# Reading a nanobody interface with SdhE, side chain by side chain

The surface covered by this nanobody was a helical face of SdhE, an FAD assembly factor from Pseudomonadota, together with the loop leading to its C terminus. It mixed aromatic rings, acidic side chains and exposed backbone. All structures and binding effects described here came from computational prediction, and none was measured.

Target sequence: MSQVEHVLWPRNVVRWRSRRGILELDLILMPFFDAYYHHLTPDQRHLHQWLLSQADADLQKWIFRKDRDPDLDPLHLSWIDFVSESVPSPII

Starting binder: QVQLVESGGGLVQVGGSLRLSCVVSGSGSILRAMGWYRQAPGKRREMVADISSRGFPVYAGSVKGRFTISRDNAKKTSYLQMNNVKPEDTGVYYCRLTLNRIYWGQGTQVTVSS

Structure prediction before any mutation:
């Protein structure tokens, strides 16, 4: 089933995509979904869909190594920051 | 010891404004997301607004356009400006700080009257 880029996924698809099968990502993305997704506006849900569409290696780099591509859209950078900061993080 | 102290709660008329403040003490110099949650009697605590360390705000749909969250990183303080308040905004407002775990303040009562 193809998805148009601006169409919001159903809530259960977002939940499914939040589980990456990588412990450190699951400890961020699953609790974020449980705590925040219900409250997000459509625009913020589009930001979250963008995030969940990224490769696990990119997510790990951005969230845990704080290694951000300088060409990333500032709004996407802001969303990465919000998601990574909104749930408890492993000790750094 | 990390401590969060809320202030600014009280009685406010429908349509009025109120500003809440939360000061963090006992933490290191780097803070992560700060936020405000609220709880009405008989209901579970719900998110009102959160703000990332760089100032990116996220709001619950019910308050967007009426409430504004901000922060002053130098003062380790977050603010919730509540405008055009409604009866459903009544509740205890809790400051939230996310670090290696979630820290909560004691809460400040906001009561919206006719």
């Amino acid at each position: 089933m193809s998805q148009v880029e601006h169409v919001l996924w159903p809530r259960n698809v977002v939940r499914w995509r939040s589980r990456r099968g990588i412990l450190e990502l699951d400890l961020i993305l699953m609790p974020f979904f449980d705590a925040y997704y219900h409250h997000l506006t459509p625009d913020q849900r589009h930001l979250h869909q963008w995030l969940l569409s990224q490769a696990d290696a990119d997510l790990q780099k951005w969230i845990f190594r704080k290694d951000r591509d300088p060409d990333l859209d500032p709004l996407h950078l802001s969303w990465i920051d919000f998601v990574s900061e909104s749930v408890p993080s492993p000790i750094i | 010891q990390v401590q969060l102290v809320e202030s600014g709660g009280g009685l406010v008329q429908v349509g009025g404004s109120l500003r809440l403040s939360c000061v963090v003490s006992g933490s290191g110099s780097i803070l992560r997301a700060m936020g405000w949650y609220r709880q009405a009697p008989g209901k579970r605590r719900e998110m009102v607004a959160d703000i990332s360390s760089r100032g990116f705000p996220v709001y619950a749909g019910s308050v967007k356009g009426r409430f504004t969250i901000s922060r002053d990183n130098a003062k380790k303080t977050s603010y919730l400006q509540m405008n055009n308040v409604k009866p459903e905004d009544t509740g205890v407002y809790y400051c939230r700080l996310t670090l290696n775990r979630i820290y909560w303040g004691q809460g400040t009562q906001v009561t919206v009257s006719s």

Residues are numbered sequentially along each chain, without an antibody numbering scheme. At the start, the binder's CDR1 lay near target E85, its CDR2 around target Y36 and F82, and its CDR3 along target S86 to S89. Every replacement was made in the binder, and each variant was built from and compared with the reference, the best design up to that point.

## R54N + R96N

R54 in CDR2 formed a salt bridge with target D81, while R96 in CDR3 hydrogen-bonded to target Y36 and the S86 backbone. R54N + R96N was predicted to render the binder far less potent at binding the target. The variant could not be placed reliably, leaving no new contacts to interpret. Asparagine lacks arginine's reach and charge, which may have mattered at either position.

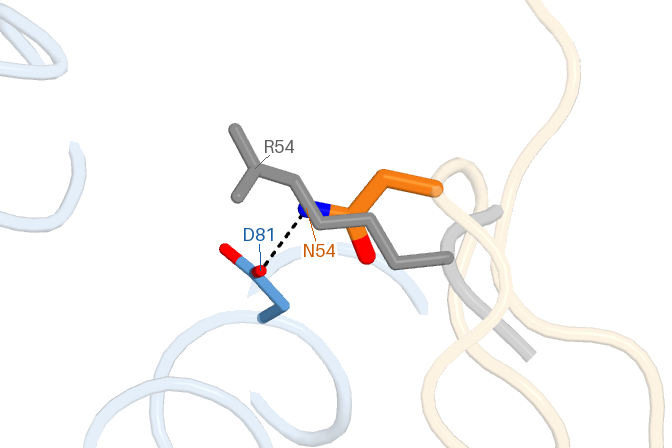
R54N near target D81, with the old side chain gray, the new one orange and target residues blue. Each close-up shows one of several predicted models, with close polar atoms joined by dashes; the text goes by what most predictions agree on, which may be fewer bonds.

## R54Y + R96D

The same arginines, one paired with target D81 and the other bonded to Y36 and S86, became tyrosine and aspartate. The modelled interface was much less stable. Y54 rested against D81 without a salt bridge, and D96 found no consistent partner. Removing positive charge beside an acidic surface was a plausible cost, although neither arginine was ever replaced alone.

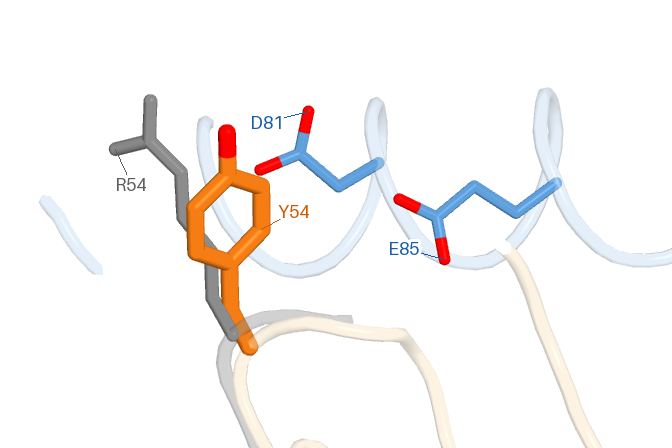
R54Y with target D81 and E85.

## T98V

T98 in CDR3 lay against target S86, V87 and P88. The complex bearing T98V was predicted to be tighter than the reference complex. Valine kept the same neighbors, while binder F56 lost contact with target L75. Valine resembles threonine in shape but has a methyl in place of the hydroxyl, which probably suited the nonpolar V87 and P88. T98V was carried forward.

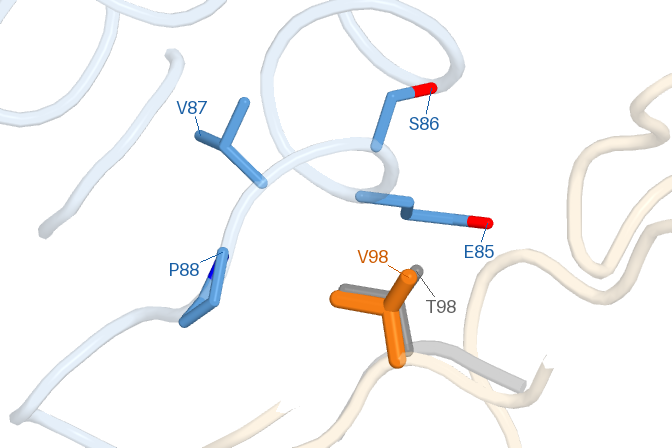
T98V with target E85, S86, V87 and P88.

## D50Y

D50 in CDR2 hydrogen-bonded to target Y36 and sat against both Y36 and F82. D50Y rendered the binder much less potent in the prediction. The binder shifted, with Y50 touching F82 and bonding to the target backbone at D81 and F82. Both position 50 and binder framework residue M47 lost Y36, and M47 also left target H39. The ring probably did not fit the aspartate's space, so its new bonds came at the price of the original fit.

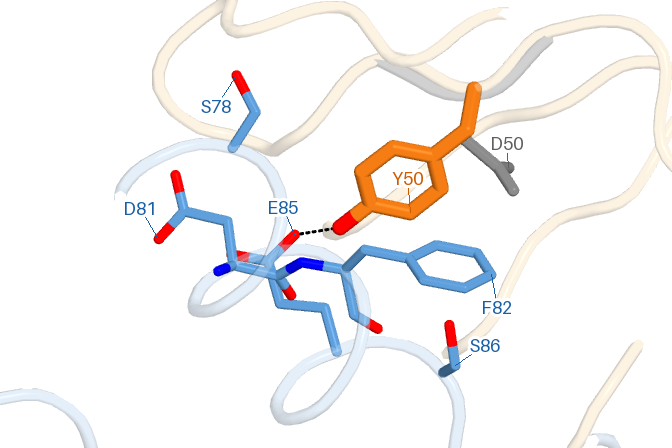
D50Y with target S78, D81, F82, E85 and S86, the old binder overlaid on the new pose.

## P57A

P57 in CDR2 only grazed target Q44. After P57A, the interface was computed to be more stable. The backbone of A57 now hydrogen-bonded to Q44. Proline has no amide hydrogen and restricts the chain, so alanine may have helped by supplying a donor or letting the backbone adjust. P57A joined the reference.

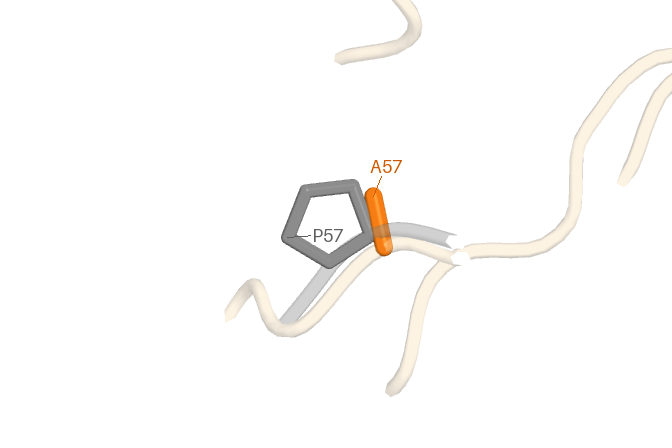
P57A, with no target residue near enough to be drawn.

## S52R + F56V

In CDR2, S52 touched target F82, and F56 spread across target Q44, L47, S78, W79 and F82. With S52R + F56V, the predicted complex was far looser. R52 bonded to the F82 backbone and reached E85 and S86, but V56 retained only F82, and binder D50 lost its contact with that ring. Valine may have left a largely hydrophobic patch uncovered, or arginine may have crowded its neighbors; the pair did not separate these explanations.

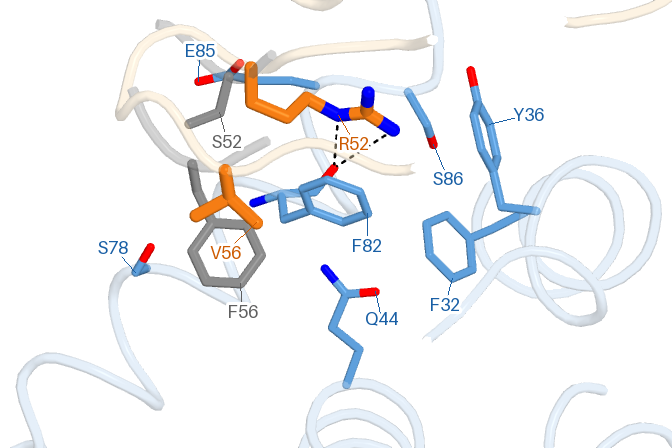
S52R + F56V with target residues including Y36, Q44, S78, F82 and E85.

## S29D

S29 in CDR1 had no lasting contact with the target. S29D left the binder's predicted potency about where it was. D29 also found no partner, and the only recorded contact change was a rearranged hydrogen bond between the binder's A33 backbone and target E85. The added charge was probably too far from the interface to matter. The reference kept serine.

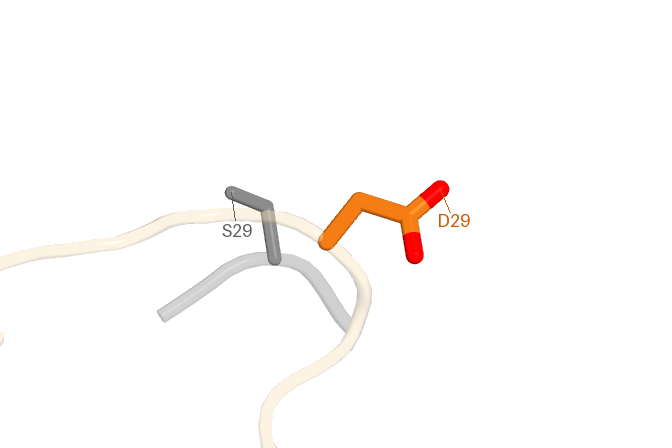
S29D, with no target residue within drawing range.

## V58L

V58 in CDR2 nestled against target L40 and F82. The interface after V58L was predicted to be less stable. Leucine kept both neighbors and added target Y36, but the binder lost contacts elsewhere: M47 with Y36, K64 with T41, and the A57 backbone bond to Q44. The longer side chain seemed to displace its surroundings, a reminder to look beyond the replaced residue.

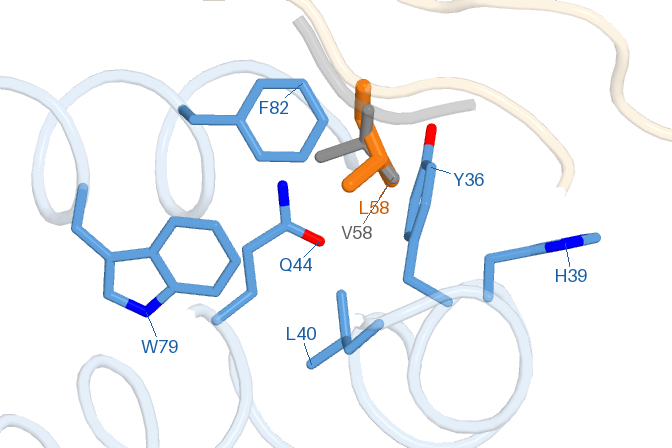
V58L with target Y36, H39, L40, Q44, W79 and F82.

## A33L + L99I

A33 in CDR1 touched target E85 and shared a backbone hydrogen bond with it, while L99 in CDR3 only brushed target P88, S89 and I92. The binder bearing A33L + L99I was expected to form a tighter complex than the reference did.

L33 reached across target F82, E85 and S86, though without the backbone bond, and I99 made a backbone-to-backbone bond with S89. Binder F56 exchanged target F82 for L75, R54 came near the like-charged target R68, and R96 lost its bonds to Y36 and S86, which therefore appeared dispensable here. Leucine may have filled spare room, and isoleucine may have steadied the loop. Neither could be credited alone, and both were carried forward.

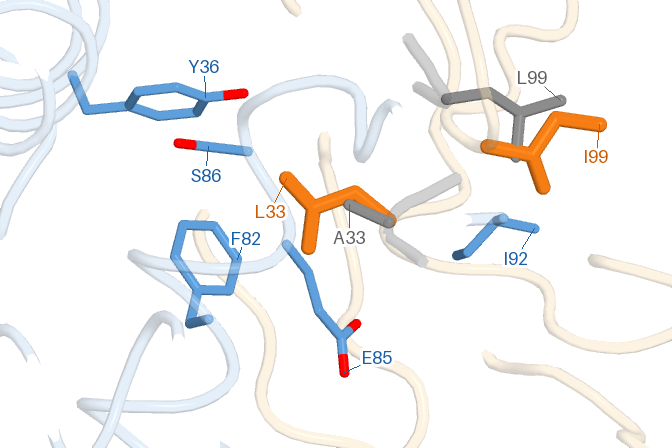
A33L + L99I with target Y36, F82, E85, S86 and I92.

## F56M + R101Y

F56 now covered target Q44, L47, L75, S78 and W79, whereas R101 in CDR3 merely skimmed target P88. F56M + R101Y was predicted to render the binder neither more nor less potent. M56 lay against S78, W79 and F82, binder V58 gained target H39, and Y101 stayed marginal. Methionine's long, flexible side chain could plausibly stand in for the ring. The reference was unchanged.

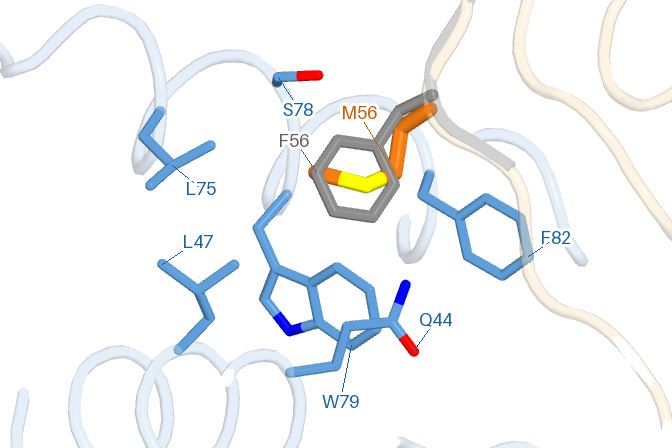
F56M with target Q44, L47, L75, S78, W79 and F82.

## R101Y

Here R101, with its glancing contact with target P88, was replaced alone. The modelled interface was about as stable as before. Tyrosine hardly engaged P88, and binder R54 was no longer close to target R68. This suggested that F56M had also been roughly neutral, with no large opposing effects hidden in the previous pair. The reference retained R101.

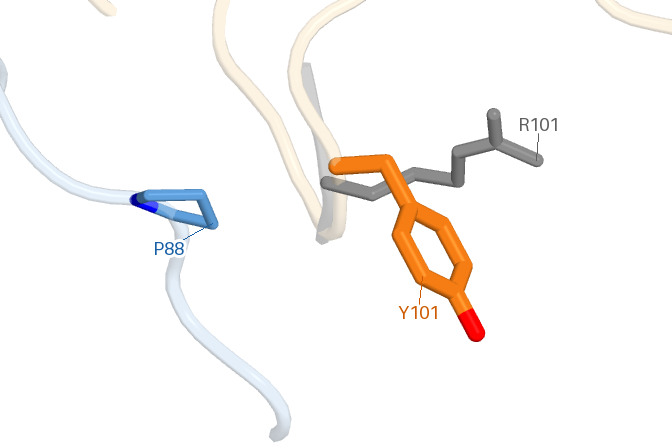
R101Y with target P88.

## R101A

R101, still at the fringe of target P88, was cut back to alanine. The predicted complex was essentially no different from the reference complex. A101 made the same faint contact. Since charged, aromatic and small residues all fared alike, this side chain probably contributed little, and R101A was not kept.

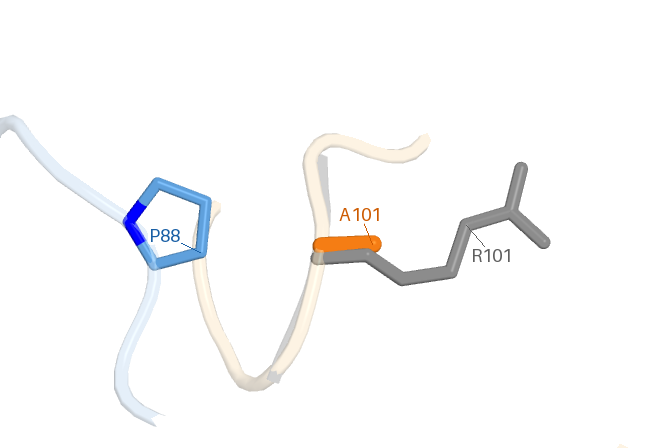
R101A with target P88.

## S52G

S52 in CDR2 sat against target F82. S52G made the binder about as potent as the reference in the prediction. Glycine had only faint contact with F82 and E85, implying that the serine side chain supplied little. That said nothing about room for a larger residue. Serine remained in the reference.

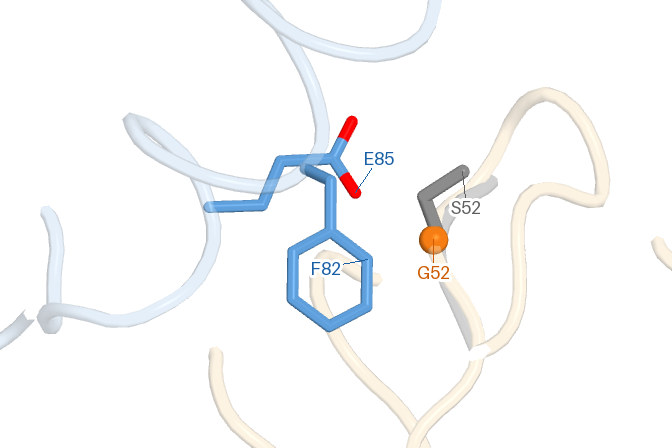
S52G with target F82 and E85.

## I102L

I102 in CDR3 leaned on target P88. The computed stability of the interface was about the same after I102L. Leucine preserved the contact, while binder R96 regained its bond to target Y36 and R54 was no longer near target R68. Either isomer apparently offered the proline ring enough nonpolar surface. The reference stayed as it was.

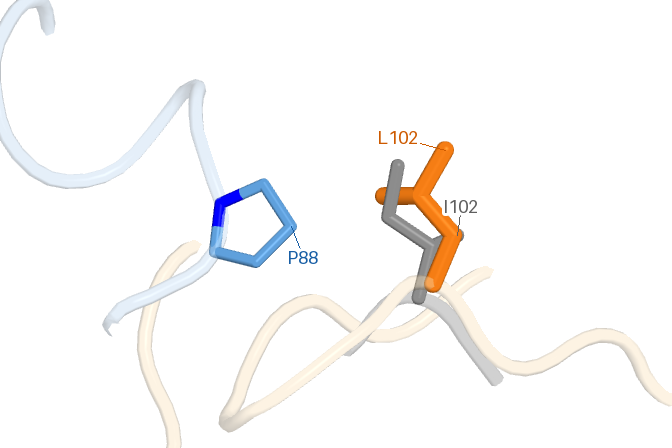
I102L with target P88.

## V98R + N100H

In CDR3, V98 lay against target V87 and P88, and N100 lightly touched target P88, S89 and I92. With V98R + N100H, the complex was predicted to be looser. R98 kept valine's neighbors and bonded to the target's S86 backbone, H100 only grazed P88, and binder R32 lost its bond to the V87 backbone. A long, charged residue may have suited this nonpolar spot poorly, though a cost from histidine could not be excluded.

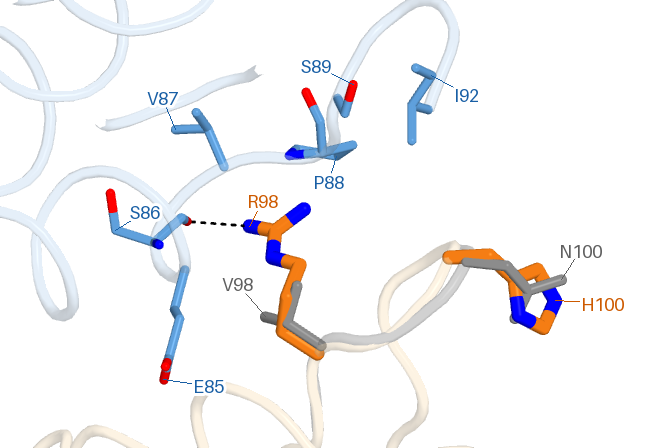
V98R + N100H with target E85 through S89 and I92.

## V58M + V98N

V58 contacted target L40, W79 and F82, and V98 contacted target V87 and P88. V58M + V98N was predicted to render the binder far less potent. M58 added target Y36, while binder F56 lost Q44 and L47 and gained F82. N98 traded nonpolar contact for hydrogen bonds to the target backbone at E85 and V87. Crowding at 58 and polarity at 98 both fitted the earlier variants, but their shares of the loss were unresolved.

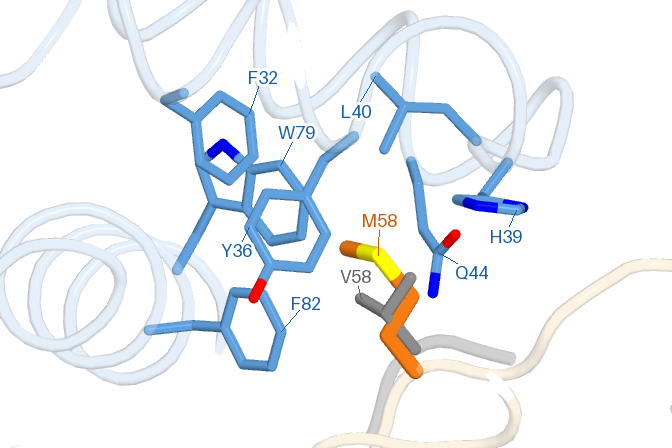
V58M with target residues including Y36, L40, Q44, W79 and F82.

## R32S

R32 in CDR1 bonded to the target backbone at S84 and V87, touched E85 and S89, and lay near the positively charged target K66. After R32S, the predicted interface was about as stable as before. Serine only brushed E85, while binder R96 recovered target Y36 and R54 was no longer near target R68. Reduced repulsion may have offset the lost bonds, but the contacts did not settle this. R32S was not adopted.

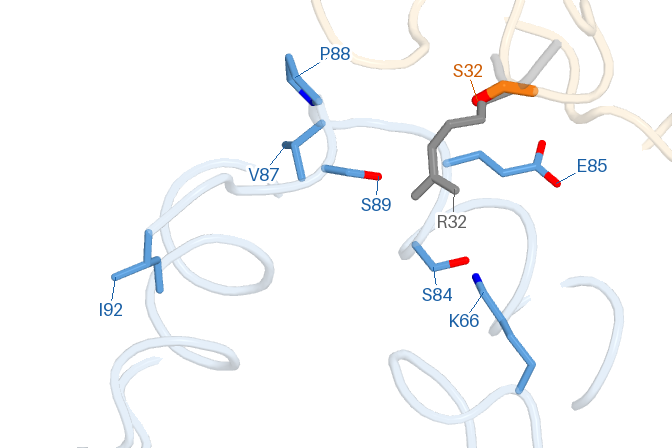
R32S with target K66, S84, E85, V87, P88, S89 and I92.

## The resulting design

The best design combined A33L + P57A + T98V + L99I. It was predicted to bind far better than the starting nanobody, with a confidently modelled interface.

Its sequence: QVQLVESGGGLVQVGGSLRLSCVVSGSGSILRLMGWYRQAPGKRREMVADISSRGFAVYAGSVKGRFTISRDNAKKTSYLQMNNVKPEDTGVYYCRLVINRIYWGQGTQVTVSS

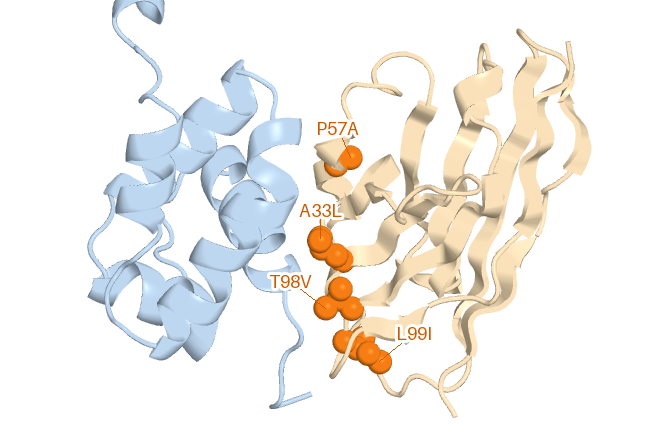
The whole final complex, with the target pale blue, the binder pale orange and side chains that differ from the start as orange spheres.

## What this target wants from a binder

The predictions favored well-fitted nonpolar side chains over the target's L40, W79, F82, V87 and P88. On the binder, that meant valine at 58 and 98, a large hydrophobic residue such as phenylalanine or methionine at 56, and isoleucine or leucine at 102. L33 and I99 were favored as a pair.

Among the polar contacts, they favored D50 beside target Y36 and alanine at 57, whose backbone could bond to target Q44. Keeping R54, opposite target D81, and R96 was the cautious choice, since they were only replaced together. Binder S53 bonded to target E85 but was never varied. Positions 29, 32 and 101 tolerated the replacements tried, and 52 tolerated glycine.

The predictions argued against a bulky ring at 50 and longer side chains at 58. With less certainty, because the evidence came from pairs, they disfavored polar residues at 98, arginine at 52 and valine at 56. New hydrogen bonds appeared in several variants predicted to bind worse, so a gained contact had to be weighed against whatever it displaced.